User: The target is a DUF1508 domain-containing protein from Micromonosporaceae, possibly just one domain of it.

Target sequence: MTRVLPSPTELQWAFDEANKEAVGVAPGWFRAWPTAGEKWSVVNVRGATQIIVNHSREDDRHPNSWTVRALFGSHAVELRVGPYDTKEEATLVAQAVLSVAYAEIPR

Starting minibinder: SDFDLRELNRILREKGYQLRIVLEGTDDEGDDPVILKAIEADSFAEALQQAKDFAAEIANDPNLSPKQKAQMLAQLNQVIARLAELVAEEQQ

Predicted starting complex, target first:
Amino acid sequence: MTRVLPSPTELQWAFDEANKEAVGVAPGWFRAWPTAGEKWSVVNVRGATQIIVNHSREDDRHPNSWTVRALFGSHAVELRVGPYDTKEEATLVAQAVLSVAYAEIPR
Amino acid sequence: SDFDLRELNRILREKGYQLRIVLEGTDDEGDDPVILKAIEADSFAEALQQAKDFAAEIANDPNLSPKQKAQMLAQLNQVIARLAELVAEEQQ
């Protein structure tokens, strides 16, 4: 469970990545990719039961990359952050999304 | 084993009771998801209850394989055990 510690530069990068997709003045709102049939999607990550980092395979929309999703009950919504080339990058950004959503200062 | 999770998120963010849980799993198809949970609690006991609720979420997640659930629940059980120790210490 313990990982190699990210550098301050990596933490700041991840925080900046998360903030690019944060919207509005209220905490927790992030741009998300719309589900089928929807043109716009903004979700509140503070309402999500989990944040999930998934590997997209070649036959998915984001082949061979890592995405960040917010789970609401049984429904997962992909956030606009990313996708990323590595699990490590996506995980850092996912942690930063939570930090931004809960108004925590990164590292 | 010596559980740590960055010393249980520097002991629940020095009693502001914030905890970030990170779980990793894999399956035979190389699907390696990471699941994250943010806990905000007003006590160790509340944090413990939220961690237990999270364990139920993992156990019932239709998108996780049995292997992924077992791996993630094993990791989460270490968090739960440590929180239970903190609750017990507080009650002394």

All structures and outcomes here are computed predictions, with no experiment behind them. How does the first step, binder changes E24L, D32E and L36S, fare?

Expert: It comes out far behind the starting design, with no reliable pose predicted. In that parent, binder L36 pairs backbones with target I51 and nestles among I51, A94, Q95 and L98, while binder E24 forms salt bridges with target R3 and K87. Serine probably leaves that largely hydrophobic patch unfilled, though losing the bridges may also matter.

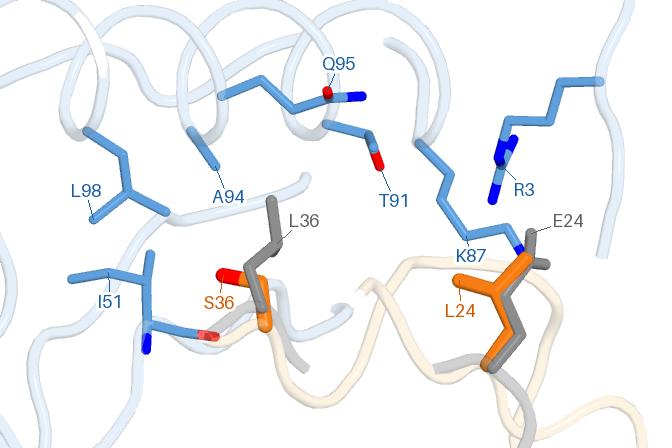
L36S and E24L are laid onto the parent's pose near target I51, K87 and L98, with old side chains gray, new ones orange and target residues blue. In every panel, a dashed line is a polar contact in that particular model; some don't hold up in repeat predictions, and the text doesn't count them.

User: What about L36R with I58L?

Expert: This also falls far behind in the prediction and cannot be placed with confidence. Binder I58 only grazes target Q50 in the parent, so the likelier cause is arginine bringing charge into leucine's nonpolar site.

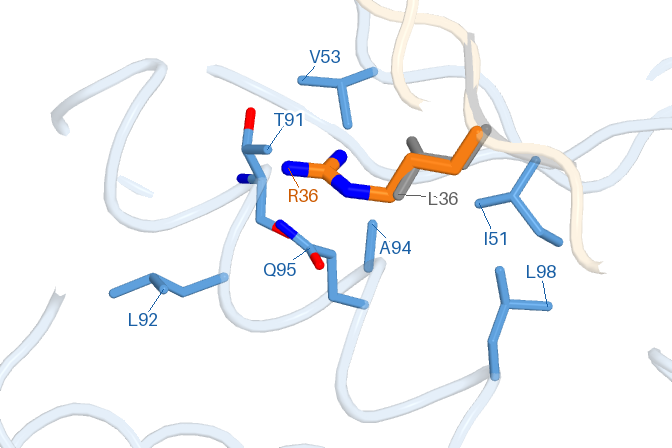
L36R is overlaid on the parent's pose beside target I51, A94 and L98.

User: And L5A, L36M and F54N?

Expert: The prediction puts them far behind, without a dependable pose. In the parent, binder L5 has no lasting target contact, and binder F54 leans on target Q50 from a helix. Methionine is hydrophobic but may fit less well than leucine, or losing phenylalanine may unsettle the binder's fold.

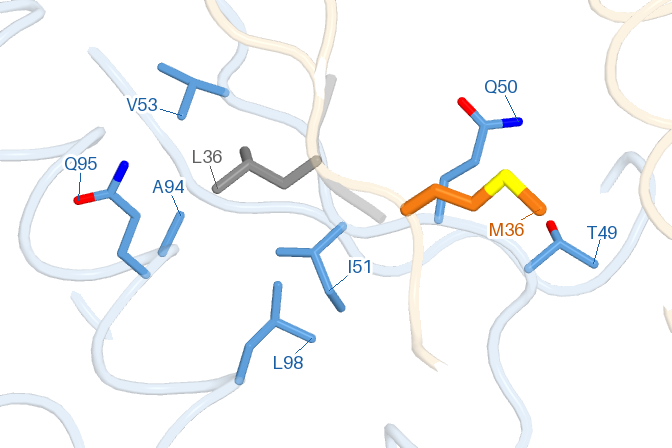
L36M is shown with target I51, A94 and L98.

User: What do R20I and E57Q do?

Expert: They come out ahead in the prediction, and both enter the new parent. Binder R20 touches target L98, hydrogen-bonds to the Q95 backbone and forms a salt bridge with E104. Isoleucine instead rests against target L98 and S99, and binder V22, on the same strand, now meets target Q95. Binder Q57 hydrogen-bonds to target Q50, which glutamate hardly reaches. These gains seem to outweigh the losses, including contacts with target R57 and between binder F54 and target Q50, but neither change can take sole credit.

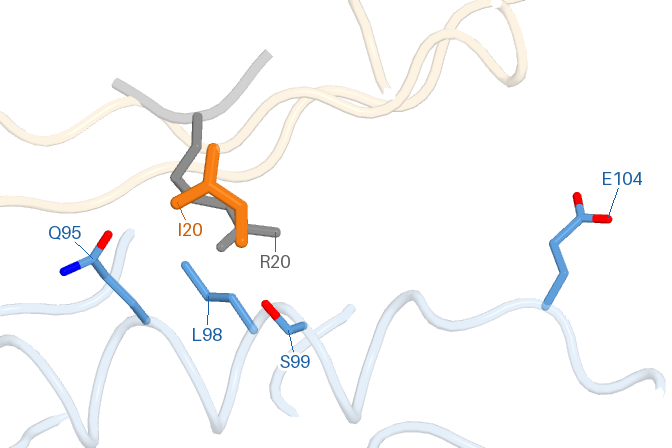
R20I is shown with target Q95, L98, S99 and E104.

User: How about V34I, L36K and Q57Y?

Expert: That step lands far behind the new parent, with no trustworthy pose predicted. Lysine again puts charge where leucine sits. The parent's V34 pairs with target V53 and its Q57 bonds to target Q50, so all three changes could contribute.

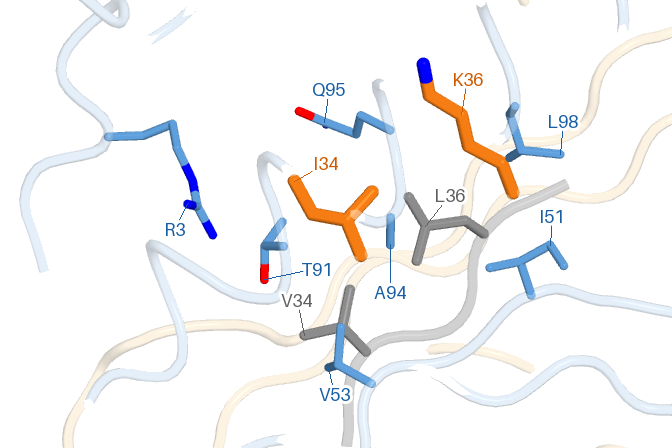
L36K and V34I appear beside target I51, V53 and L98.

User: What happens with R6H, Q18E and Q57H?

Expert: They come out about level in the prediction, so the parent stays. In its loop, binder H6 keeps arginine's contact with target L5 but loses P6. Binder E18 gains a salt bridge to target R107, and binder H57 still bonds to target Q50 while touching T49. With small shifts elsewhere, gains and losses may cancel.

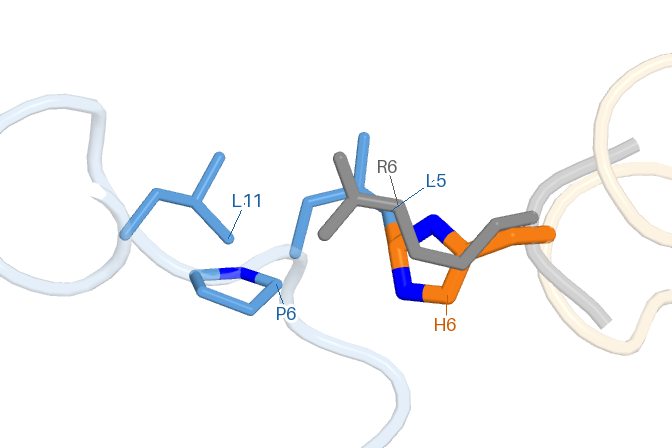
R6H appears beside target L5, P6 and L11.

User: And K37W with Q57K?

Expert: The pair trails far behind in the prediction. Binder K37 hydrogen-bonds to the target's T49 backbone, whereas tryptophan lies against target Q50. Binder K57 loses glutamine's bond to that same Q50. The added bulk apparently cannot replace those polar links.

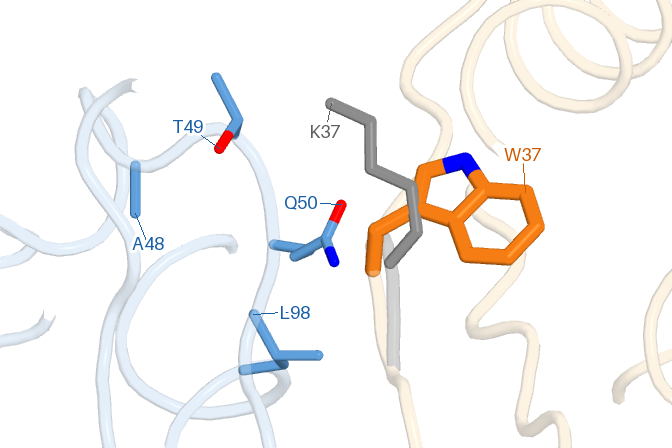
K37W is shown with target T49 and Q50.

User: What about L36N and K37Y?

Expert: They come out far behind, and the predicted placement is uncertain. Asparagine's polar amide probably suits the patch around target I51 and L98 poorly, and tyrosine may forfeit lysine's bond to target T49.

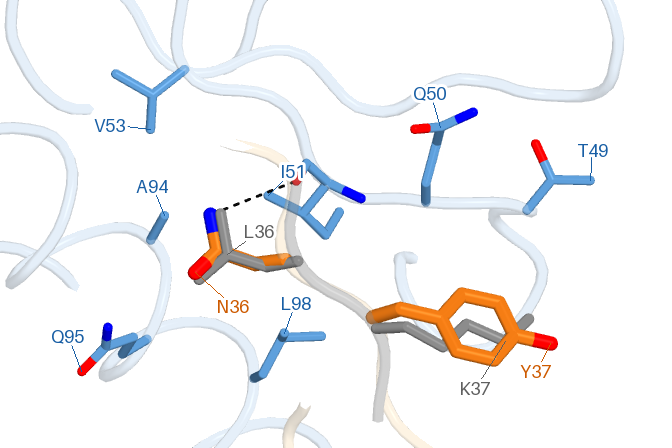
L36N and K37Y appear with target T49, I51 and L98.

User: How do L36D, E40D and Q57D fare?

Expert: The prediction leaves them far behind, with no settled pose. Burying aspartate in leucine's place is likely costly. The other aspartates may be too short to preserve binder E40's contacts with target R46 and Y102, or binder Q57's bond to target Q50.

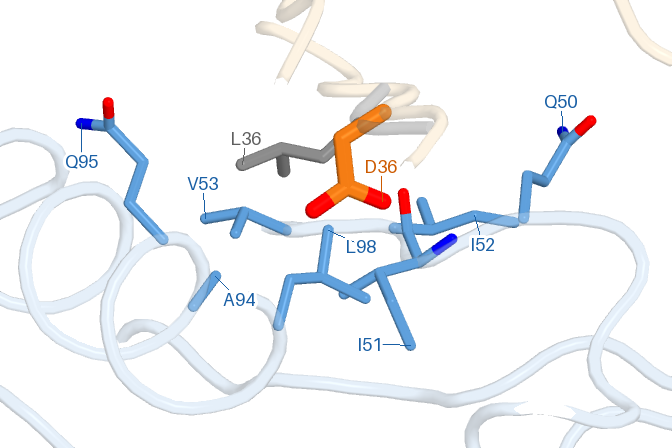
L36D is laid onto the parent's pose among target I51, A94 and L98.

User: What of R13H, I20N and E24N?

Expert: This variant ends up far behind in the prediction. Binder H13 loses arginine's hydrogen bond to target S99, binder N20 only brushes target L98 and S99 where isoleucine packs, and binder N24 gives up the salt bridge to target K87. Any of these losses could matter, and a new bond from binder D31 to target H55 does not appear to compensate.

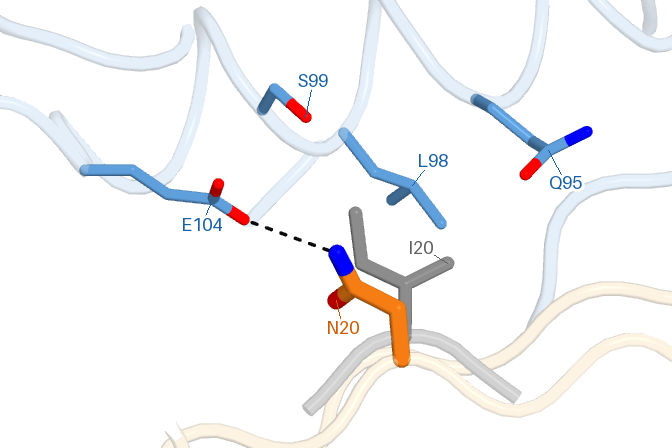
I20N is shown beside target L98 and S99.

User: And R6L, P33L and L36N?

Expert: They fall far behind, with no convincing pose predicted. The parent's R6 lies against target L5 and P6, while its P33 hardly touches the target. Both steps containing L36N fare alike, which points toward that polar replacement without isolating it.

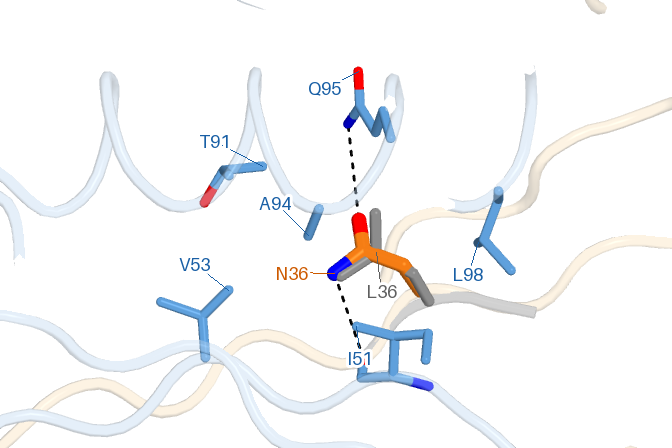
L36N is shown among target I51, A94, Q95 and L98.

User: What does L36F with Q57R give?

Expert: It comes out far behind in the prediction. Binder F36 keeps leucine's contacts and adds target T91, but binder I20, V22 and A38 lose their respective contacts with target S99, Q95 and L98. The larger ring may wedge the binder off the target helix. Binder R57 also trades the bond to target Q50 for contact with T49.

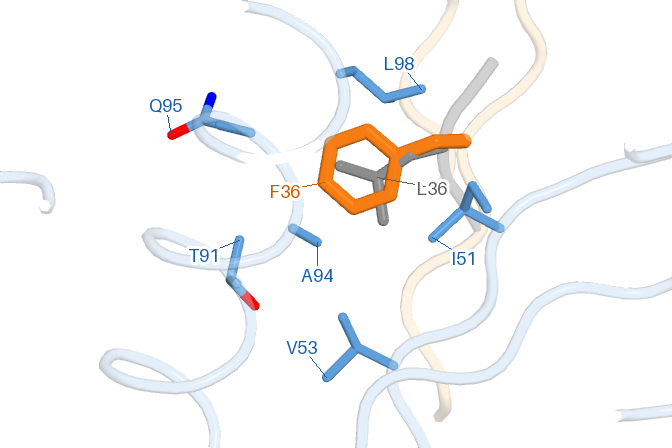
L36F appears with target I51, T91, Q95 and L98.

User: How about E24D, D31F and L36E?

Expert: These sit far behind in the prediction, with no clear pose. Glutamate probably pays for bringing charge to the hydrophobic patch, and shortening binder E24 may strain its bridge to target K87. Binder D31 has no steady contact to lose.

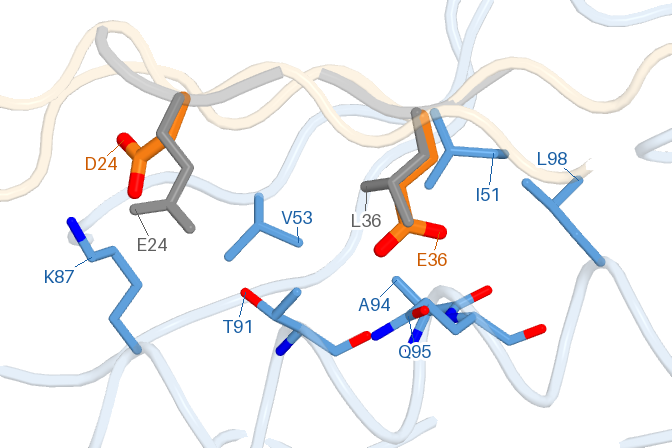
L36E and E24D are overlaid on the parent's pose near target I51, K87 and L98.

User: And I35M, K37L and D61V?

Expert: The prediction places them behind the parent. Binder M35 adds target I52 to isoleucine's contact with target Q50, and binder V61 remains peripheral. Binder L37 rests on target Q50 but loses the bond to T49, as tryptophan does, suggesting that lysine's hydrogen bond is useful. Binder V34 also stops packing against target V53.

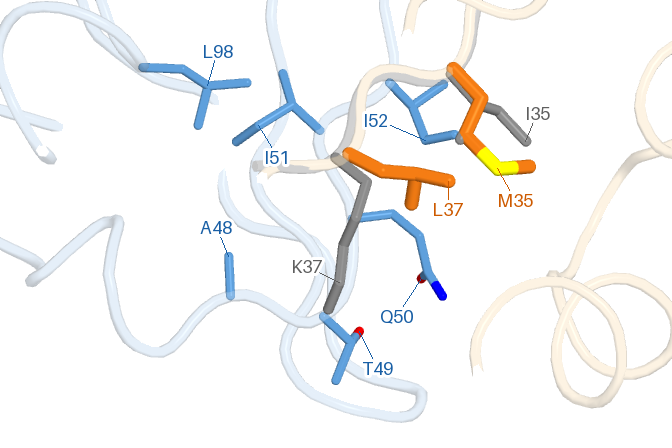
I35M and K37L appear with target T49, Q50 and I52.

User: What about E24Q with L36I?

Expert: That pair comes out behind in the prediction. Binder I36 keeps the backbone pairing and contacts with target I51, A94 and L98, but loses Q95. Neutral binder Q24 cannot form the salt bridge to target K87. Leucine's exact shape, the charge or both may matter.

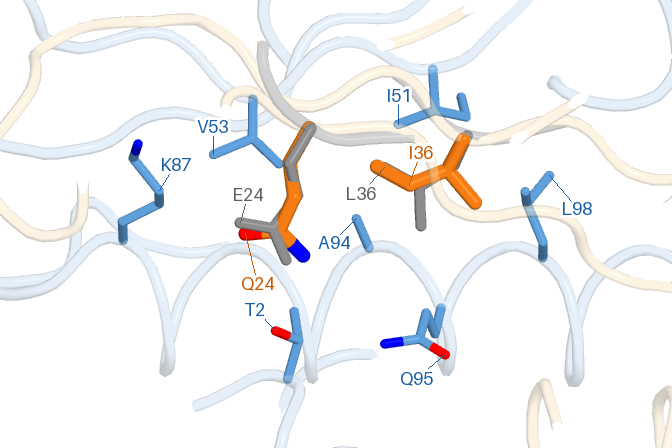
L36I and E24Q are shown with target I51, K87 and Q95.

User: How do R6Y and Q18I fare?

Expert: They move ahead in the prediction and both carry forward. Binder Y6 keeps arginine's contacts with target L5 and P6 and adds a hydrogen bond to R3. Binder I18 settles against target Y102, which glutamine only skims. Both plausibly cover nonpolar surface better, though their shares cannot be separated.

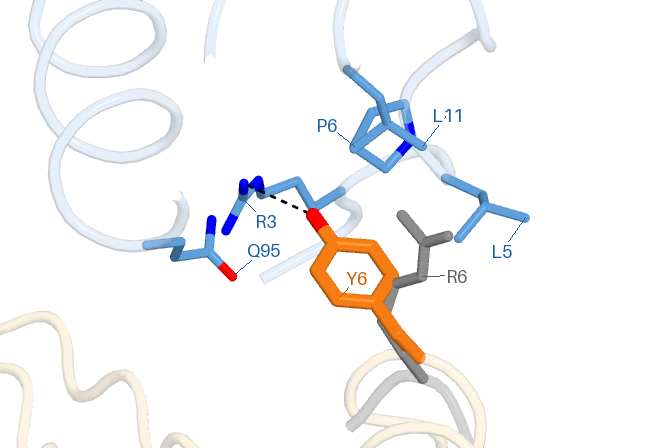
R6Y is shown with target R3, L5, P6 and Q95.

User: What about D31N, P33I and Q50K in the binder?

Expert: Together they come out ahead in the prediction and form the new parent. Binder P33 only grazes target V53 and N54, whereas isoleucine packs against target I52, and neighbouring binder D32 now meets target W66. Binder positions 31 and 50 make no steady contact before or after. Isoleucine suits a strand and a hydrophobic neighbour, so P33I is a plausible but unproven cause.

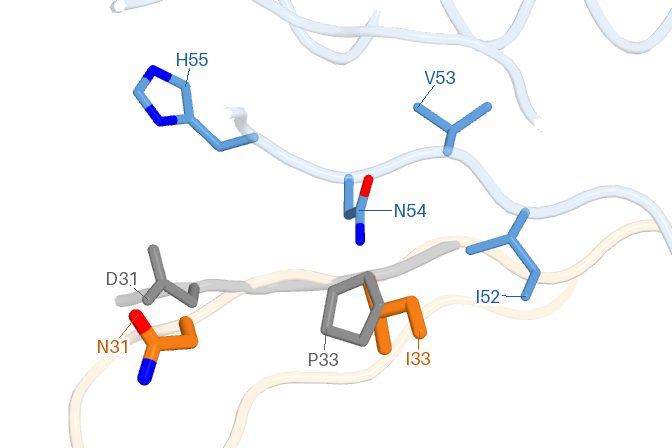
P33I and D31N appear beside target I52, V53, N54 and H55.

User: And I33G with V34L?

Expert: This drops far behind in the prediction. Binder G33 loses the contact with target I52, while binder L34 keeps valine's contacts with target V53 and K87 and adds T91. Glycine may loosen the strand as well as remove packing, though leucine's bulk could contribute.

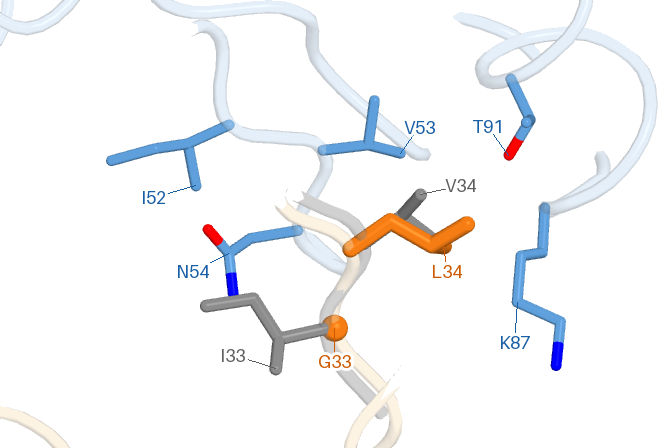
V34L and I33G are shown with target I52, V53, K87 and T91.

User: Which design is best overall?

Expert: The current parent, far ahead of the start and with a confidently predicted interface. It carries R6Y, Q18I, R20I, D31N, P33I, Q50K and E57Q.

Final sequence: SDFDLYELNRILREKGYILIIVLEGTDDEGNDIVILKAIEADSFAEALQKAKDFAAQIANDPNLSPKQKAQMLAQLNQVIARLAELVAEEQQ

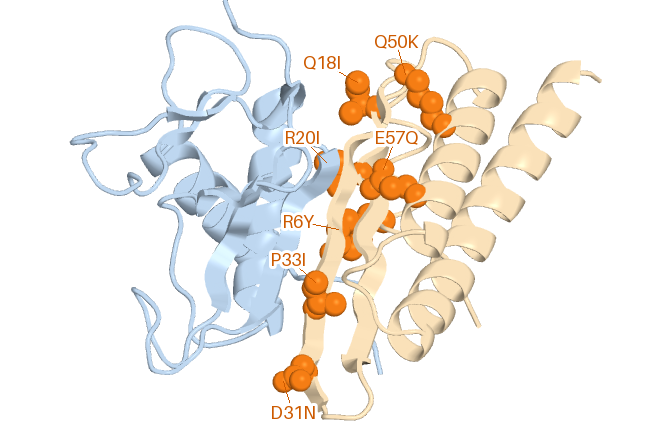
The final complex shows the target in pale blue and the binder in pale orange, with side chains that differ from the start as orange spheres.

User: What does this target want from a binder?

Expert: The predictions favor a binder strand whose V34 and L36 pair backbones with target V53 and I51. Leucine looks best at binder position 36: polar, charged, aromatic and even similar hydrophobic replacements all fall behind, although always alongside other changes.

Around that strand, they favor hydrophobic packing, with binder I33 on target I52, binder I20 on target L98 and S99, binder I18 on target Y102, and aromatic binder Y6 on target L5 and P6. Polar links complete the modelled interface: acidic binder E24 and D32 pair with target K87, binder E40 pairs with target R46, and binder K37 and Q57 hydrogen-bond to the target's T49 backbone and Q50, respectively.

The predictions disfavor designs that disturb binder L36, put glycine at 33 or a small polar residue at 20, remove the charge at 24, or swap K37 for a hydrophobic side chain.